# Editing a minibinder against an Oscillatoriales SH3 domain-containing protein

The target was an SH3 domain-containing protein from Oscillatoriales, and the sequence may represent just one of its domains. The site spanned several strands and their neighboring loops.

Target sequence: MPPTEGCKVVMAIVSDPNPPLNVRSAPIVADGNIVGKVNNGTYVTVTEEQNGWLRIDDPAGWISKQNTQTTCSQVTEQINFAPNGNSAIIRGQIIGPGSHKYLLSASAGQTIKVIKLNPEGVFPAIIDPDGNILAGNPYTDADRNEWTGTLPVTGDYSLQMDSNFRGFDYQFSVEVN

Starting minibinder, 63 residues: KMSREKIKEMIKDRLEFIEMFSKSTIVILEENEGDGSTEFIRDNLRIIERAIESIDILLELLE

The predicted pose of the binder on its target:
Amino acid sequence: MPPTEGCKVVMAIVSDPNPPLNVRSAPIVADGNIVGKVNNGTYVTVTEEQNGWLRIDDPAGWISKQNTQTTCSQVTEQINFAPNGNSAIIRGQIIGPGSHKYLLSASAGQTIKVIKLNPEGVFPAIIDPDGNILAGNPYTDADRNEWTGTLPVTGDYSLQMDSNFRGFDYQFSVEVN
Amino acid sequence: KMSREKIKEMIKDRLEFIEMFSKSTIVILEENEGDGSTEFIRDNLRIIERAIESIDILLELLE
Repeated sequence: MPPTEGCKVVMAIVSDPNPPLNVRSAPIVADGNIVGKVNNGTYVTVTEEQNGWLRIDDPAGWISKQNTQTTCSQVTEQINFAPNGNSAIIRGQIIGPGSHKYLLSASAGQTIKVIKLNPEGVFPAIIDPDGNILAGNPYTDADRNEWTGTLPVTGDYSLQMDSNFRGFDYQFSVEVN
Repeated sequence: KMSREKIKEMIKDRLEFIEMFSKSTIVILEENEGDGSTEFIRDNLRIIERAIESIDILLELLE
């Protein structure tokens, strides 16, 4: 099981190959313990995770995690380029609430290029070490597909994906010269 | 720029999230006494707070 302190699941999408997904009174398959059903594509809040089962609250009970899509609500990761490399492809998924942040150390005067690789995804907010958004503001610049810019300060930059309060897959490339 | 209809849709999405996580919080209060239940409640409240903050920004855009 993934570590709970590093990956918290707060919402799941029901995705059962044999729908609808049974909701059970305990985190185990047992005769007579089905108390409800949830259709595929339904978003459910998760209040507890136990041994591959998720506790949900509407209808109240337990569902098998294997029959859902889930992701970590919060992600913070350092971008690491290959040796002698200067680019990377970052991909992931937001389901429900959450914020995924990708960190990059860079020097003032370097050029960054960020390209959204999946058309239905979201372009990241590009945030400098002082907290200024250089591009990709989720409210005023959300439809952006690419950005090239000169980095204004030396320090740690972040490329941040915030929830749209639904869910999306994202994939983008980052190149620094 | 976003249309007024799109902004209203986004506000509705956030309100639905607030409703879902408020309901989840009530369930936690009514059913759970174990370790960490207050932390789940606080996490739900942080999610709600972020949704409210987003609604406030969206309301400014409707002007």

The binder initially laid two helices across the site. Target residues Met11, Thr45, Pro97, Tyr139 and Phe165 offered packing surfaces, while Lys8, Arg55, Asp58 and Arg166 formed salt bridges. All structures and outcomes here were computed rather than measured, and real binding may differ.

## Step 1: methionine in place of Arg14

The variant with methionine in place of Arg14 was predicted to be a severely compromised binder. On helix 1, arginine had hydrogen-bonded to the backbone of target Asn164 and rested against Phe165. Methionine cannot donate that bond, but the variant could not be placed reliably, leaving the cause uncertain.

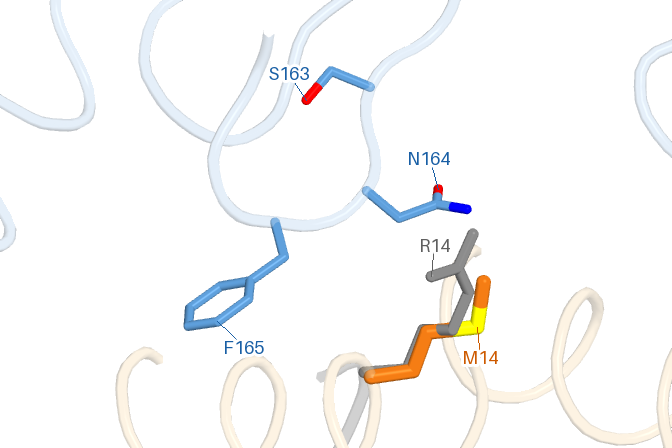
Methionine (orange) in place of Arg14 (gray), with target Ser163, Asn164 and Phe165 in blue. The close-ups each come from a single predicted structure, whose polar contacts are dashed; some don't hold up in repeat predictions, and the text doesn't count them.

## Step 2: valine in place of Ile47

Judged against the starting design, valine in place of Ile47 gave a looser predicted hold. Both side chains reached target Pro97 from helix 2, but binder Phe17 lost its contact with that proline, among other shifts. The shorter valine may have filled this nonpolar patch less well.

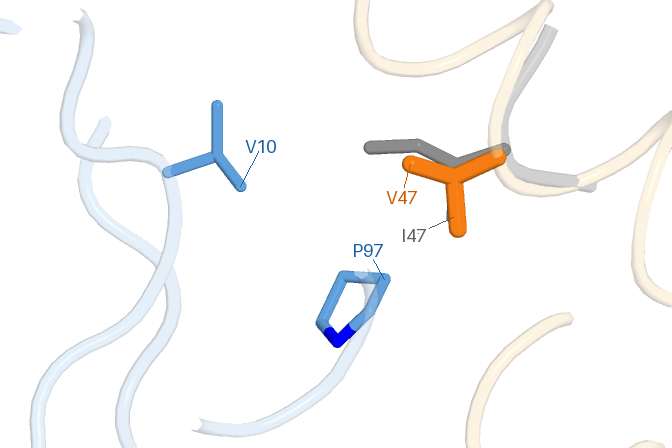
Valine in place of Ile47, with target Val10 and Pro97.

## Step 3: phenylalanine in place of Asn44

Phenylalanine in place of Asn44 helped predicted binding and was carried forward. Asparagine had made no steady contact from helix 2, whereas the ring lay against target Val10 and Thr47, probably burying more nonpolar surface. Binder Ser24 also gained a hydrogen bond to target Thr45.

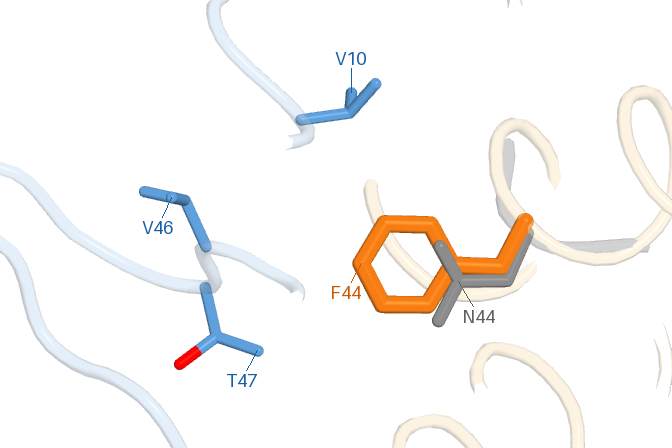
Phenylalanine in place of Asn44, with target Val10, Val46 and Thr47.

## Step 4: arginine in place of Glu19

According to the prediction, arginine in place of Glu19 made the binder better at holding the target, and the edit was kept. Neither residue made steady target contact from helix 1. A salt bridge appeared between binder Arg50 and target Asp162, so the charge reversal may have acted indirectly.

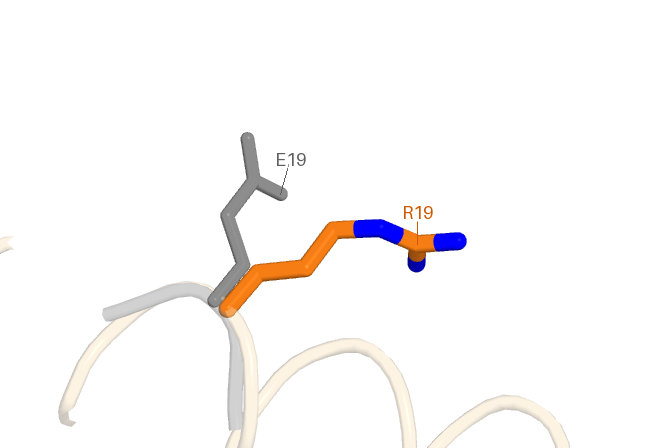
Arginine in place of Glu19, with no target residue near enough to draw.

## Step 5: histidine in place of Ser54

With histidine in place of Ser54, the modelled complex was likely looser than with the best design so far. On helix 2, serine's hydrogen bond to target Tyr139 gave way to simple packing, and binder Ile47 lost contact with target Val10. The bulkier ring may have nudged the helix.

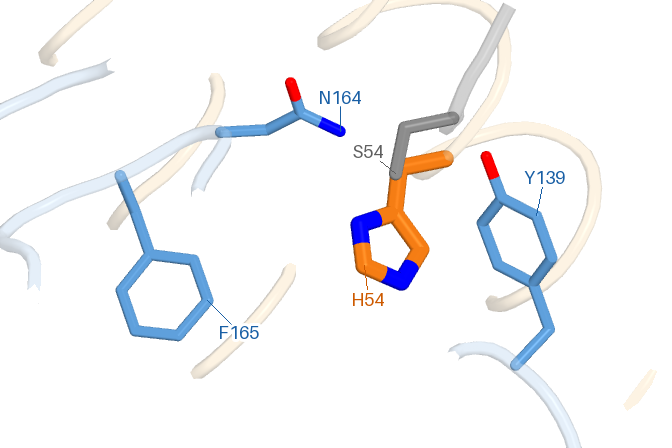
Histidine in place of Ser54, with target Tyr139, Asn164 and Phe165.

## Step 6: tryptophan in place of Phe17

Tryptophan in place of Phe17 compromised predicted affinity. From helix 1, phenylalanine had touched target Met11, Phe165 and Arg166. Tryptophan met Pro97, Ser163 and Phe165, adding a hydrogen bond to the Phe165 backbone. However, binder Asp13 and Glu16 lost their salt bridges to target Arg166, suggesting that the larger ring disturbed its surroundings.

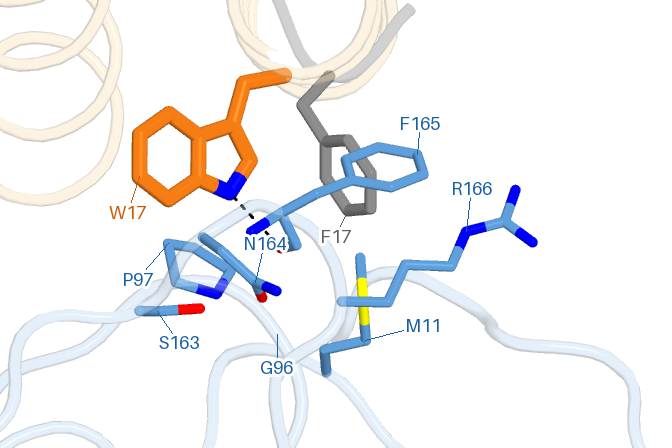
Tryptophan in place of Phe17, with target residues including Met11, Pro97, Phe165 and Arg166.

## Step 7: histidine in place of Phe21

The variant with histidine in place of Phe21 behaved as a much poorer binder in the prediction. Phenylalanine on helix 1 had nestled among target Val10, Met11, Thr45 and Pro97. No dependable binding arrangement emerged for the variant, plausibly because a polar ring suited this largely hydrophobic patch badly.

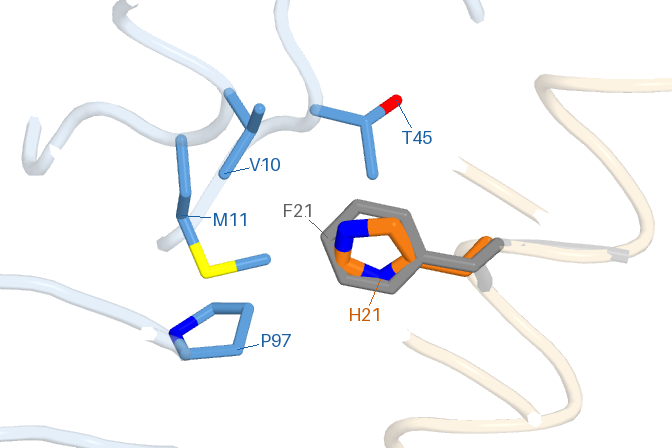
Histidine in place of Phe21, overlaid on the earlier design's pose, with target Val10, Met11, Thr45 and Pro97.

## Step 8: valine in place of Ala51

Against the best design so far, valine in place of Ala51 gave a far looser predicted hold. This helix 2 position switched from target Phe165 to Asn164, and the salt bridges to target Arg166 disappeared. A branched side chain probably crowded a loop that alanine had allowed to sit close.

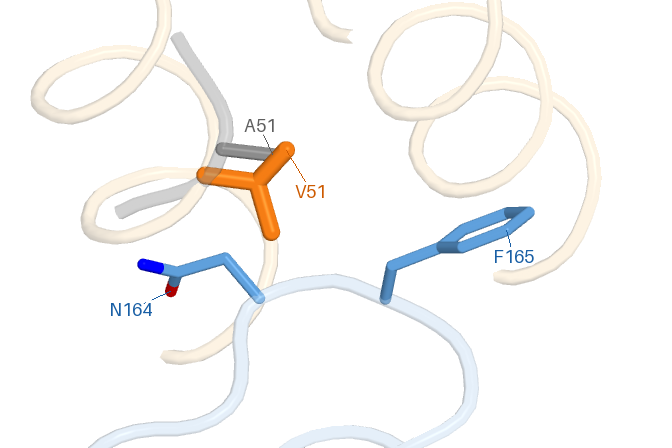
Valine in place of Ala51, with target Asn164 and Phe165.

## Step 9: histidine in place of Phe44

Histidine in place of Phe44 hurt predicted binding. It stayed against target Thr47 and hydrogen-bonded to the Val46 backbone, but no longer touched Val10. Binder Ser24 also lost its bonds to target Thr45 and Asp57. The new polar contact apparently could not repay these losses.

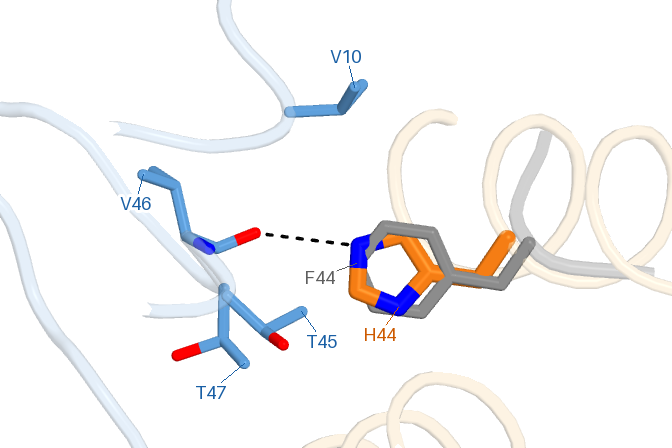
Histidine in place of Phe44, with target Val10, Thr45, Val46 and Thr47.

## Step 10: aspartate in place of Met20

According to the prediction, aspartate in place of Met20 made the binder worse at holding the target. Methionine had stretched from helix 1 across target Met11, Tyr43 and Thr45, while aspartate only grazed Thr45. A short, charged side chain seemed unable to cover that surface.

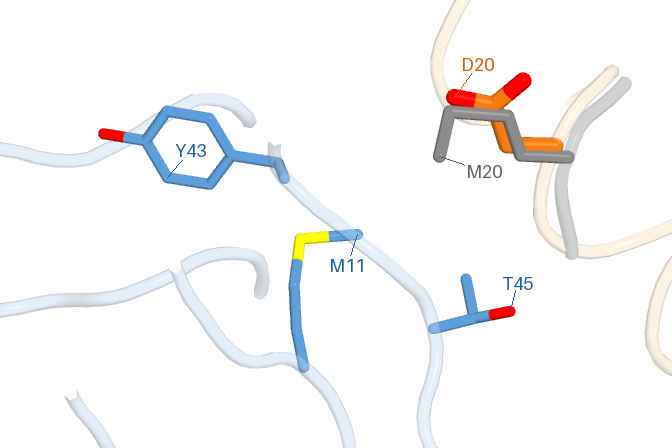
Aspartate in place of Met20, with target Met11, Tyr43 and Thr45.

## Step 11: histidine in place of Glu39

The complex bearing histidine in place of Glu39 was expected to be looser than with the best design so far. Either residue only brushed target Lys8 from helix 2, so local contacts did not explain the result. Elsewhere, binder Arg50 lost its salt bridge to target Asp162.

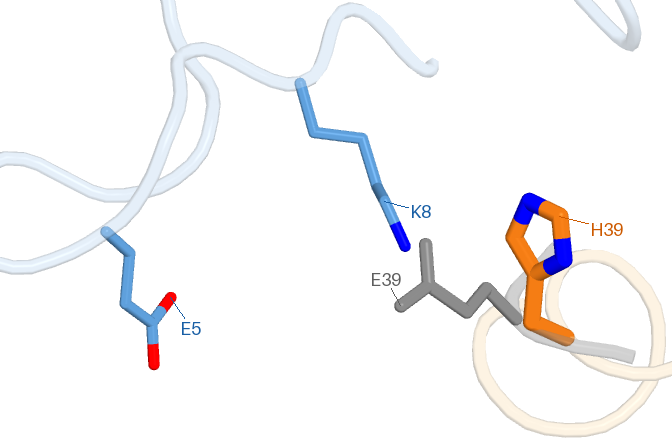
Histidine in place of Glu39, with target Glu5 and Lys8.

## Step 12: threonine in place of Asp43

Threonine in place of Asp43 reduced computed affinity. Aspartate on helix 2 had formed a salt bridge with target Lys8. Threonine still touched the lysine but offered no opposite charge, which probably contributed, along with contacts lost on helix 1.

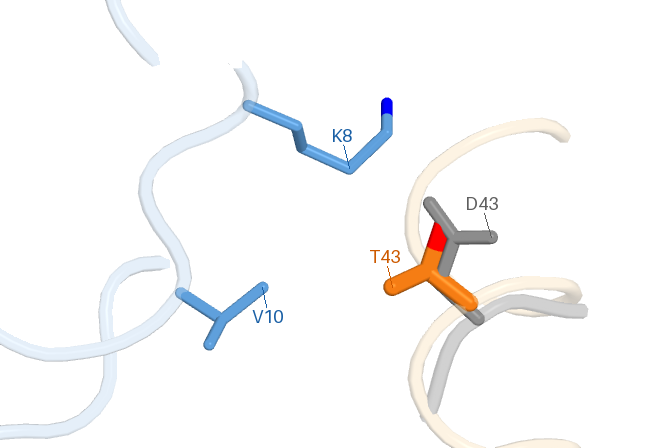
Threonine in place of Asp43, with target Lys8 and Val10.

## Step 13: arginine in place of Phe40

The variant with arginine in place of Phe40 was predicted to be an improved binder and became the best design so far. Phenylalanine on helix 2 had leaned on target Lys8 and Thr47. Arginine kept the Thr47 contact and hydrogen-bonded to the backbones of Val9 and Val46. Its long stem and polar tip apparently supplied both packing and donors for exposed carbonyls.

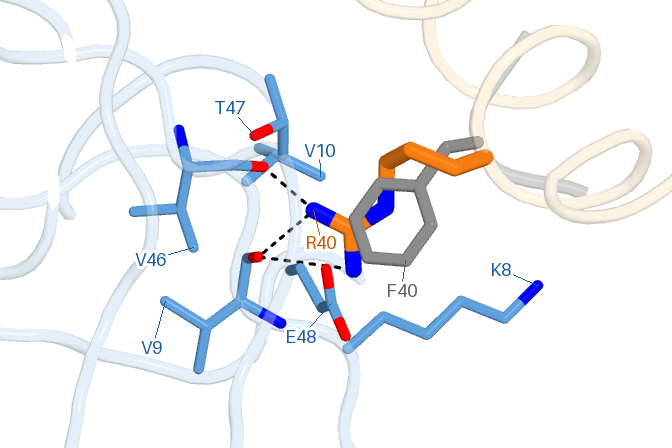
Arginine in place of Phe40, with target residues including Lys8, Val9, Val46 and Thr47.

## Step 14: valine in place of Asp13

With valine in place of Asp13, the predicted hold was about as firm as that of the best design so far, and the edit was not kept. Aspartate on helix 1 had paired with target Arg166, whereas valine merely skimmed Asn164, Phe165 and Arg166. That salt bridge seemed dispensable, although a new contact between binder Phe17 and target Pro97 may have compensated.

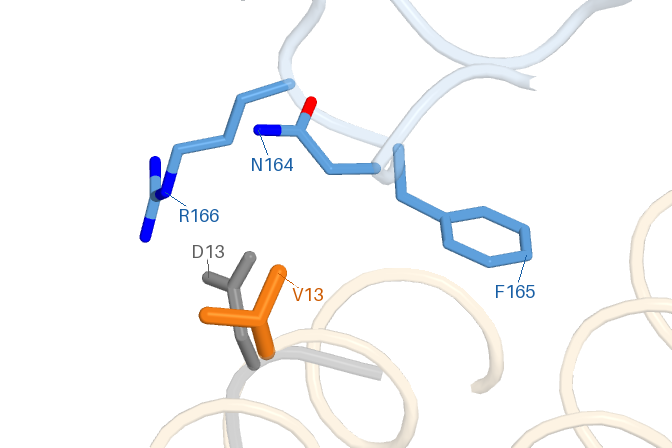
Valine in place of Asp13, with target Asn164, Phe165 and Arg166.

## Step 15: histidine in place of Ser54

Histidine in place of Ser54, now on the design carrying Arg40, was roughly neutral for predicted binding, and serine stayed. This time histidine preserved the hydrogen bond to target Tyr139 and also touched Phe165. That may explain why it avoided the penalty seen in step 5.

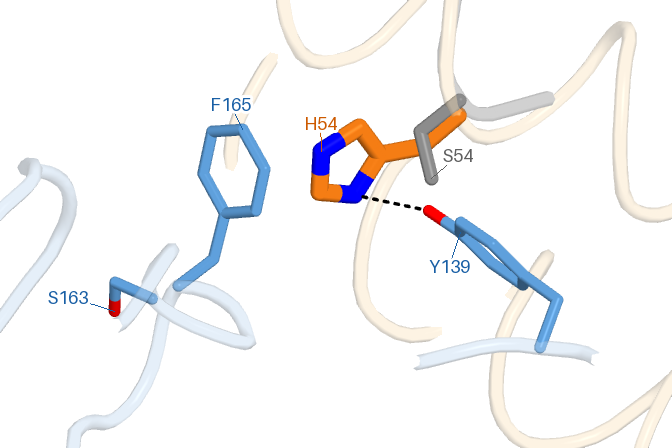
Histidine in place of Ser54, with target Tyr139, Ser163 and Phe165.

## Step 16: tryptophan in place of Phe21

With tryptophan in place of Phe21, the modelled complex was likely much looser than with the best design so far. The ring retained target Val10, Thr45 and Pro97, but both it and binder Phe17 lost target Met11. Together with step 7, this suggested a patch sensitive to size as well as polarity.

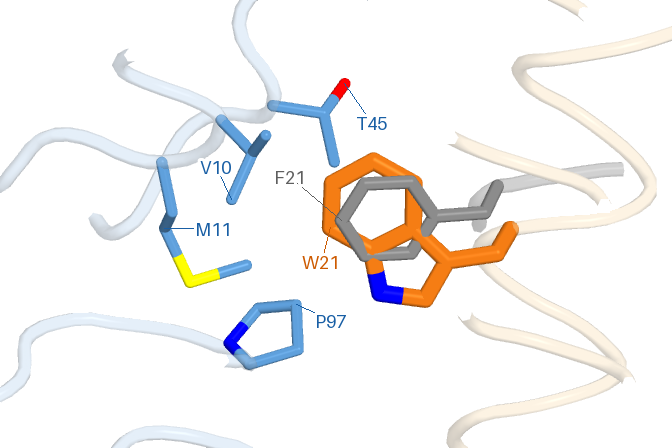
Tryptophan in place of Phe21, with target Val10, Met11, Thr45 and Pro97.

## Step 17: lysine in place of Phe44

Lysine in place of Phe44 greatly hurt predicted binding. Like histidine, it touched target Thr47 and bonded to the Val46 backbone while giving up Val10. Asparagine, histidine and lysine all trailed phenylalanine here, pointing to a need for hydrophobic cover over Val10.

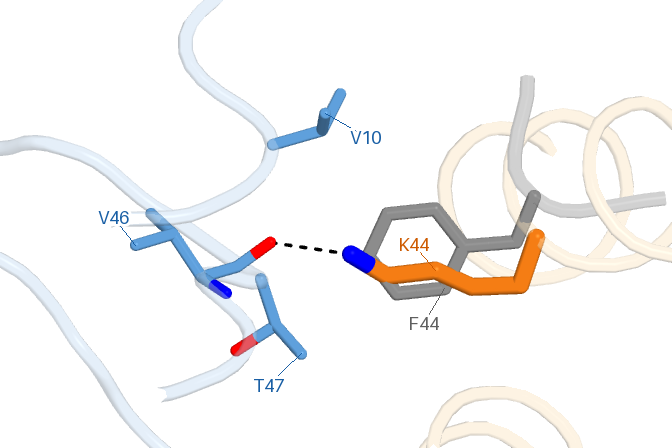
Lysine in place of Phe44, with target Val10, Val46 and Thr47.

## Step 18: tryptophan in place of Arg14

Tryptophan in place of Arg14 sharply compromised predicted affinity. Arginine had lain against target Phe165, whereas tryptophan settled on Asn164, and binder Ala51 lost Phe165 too. Since methionine had also fared badly, this loop may prefer arginine's combination of reach and a flat, charged tip.

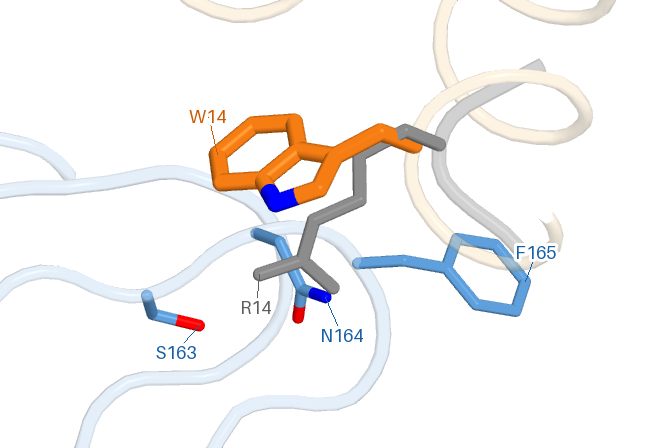
Tryptophan in place of Arg14, with target Ser163, Asn164 and Phe165.

## The resulting design

The best design overall carried arginine in place of Glu19, arginine in place of Phe40 and phenylalanine in place of Asn44. It was predicted to bind far better than the starting design, and its interface was modelled with confidence.

Final sequence: KMSREKIKEMIKDRLEFIRMFSKSTIVILEENEGDGSTERIRDFLRIIERAIESIDILLELLE

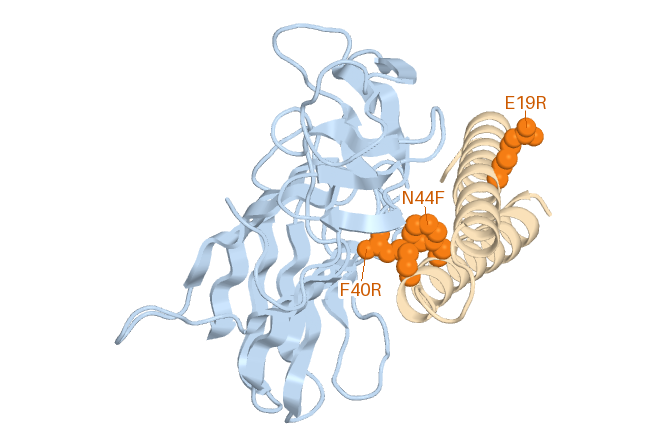
The whole final complex, with the target pale blue, the binder pale orange, and binder Arg19, Arg40 and Phe44 as orange spheres.

## What this target wants from a binder

The predictions favored a closely fitted hydrophobic center over target Val10, Met11, Thr45 and Pro97. On the binder, that meant phenylalanine at positions 17, 21 and 44, methionine at 20 and isoleucine at 47. Beside target Phe165, they favored arginine at binder position 14 and a small alanine at 51.

Around this center, the preferred binder residues were polar: Arg40 to reach the target backbone, Asp43 and Glu39 near target Lys8, and a side chain at 54 able to hydrogen-bond with target Tyr139. Binder Arg19 was favored without steady contact, while position 13 tolerated valine.

The predictions argued against polar or shorter residues in the center, tryptophan at binder positions 14, 17 or 21, and added bulk at 51. A new backbone hydrogen bond was not enough in itself: it accompanied a predicted gain at position 40, but losses at 17 and 44, where contact with target Met11 or Val10 was given up.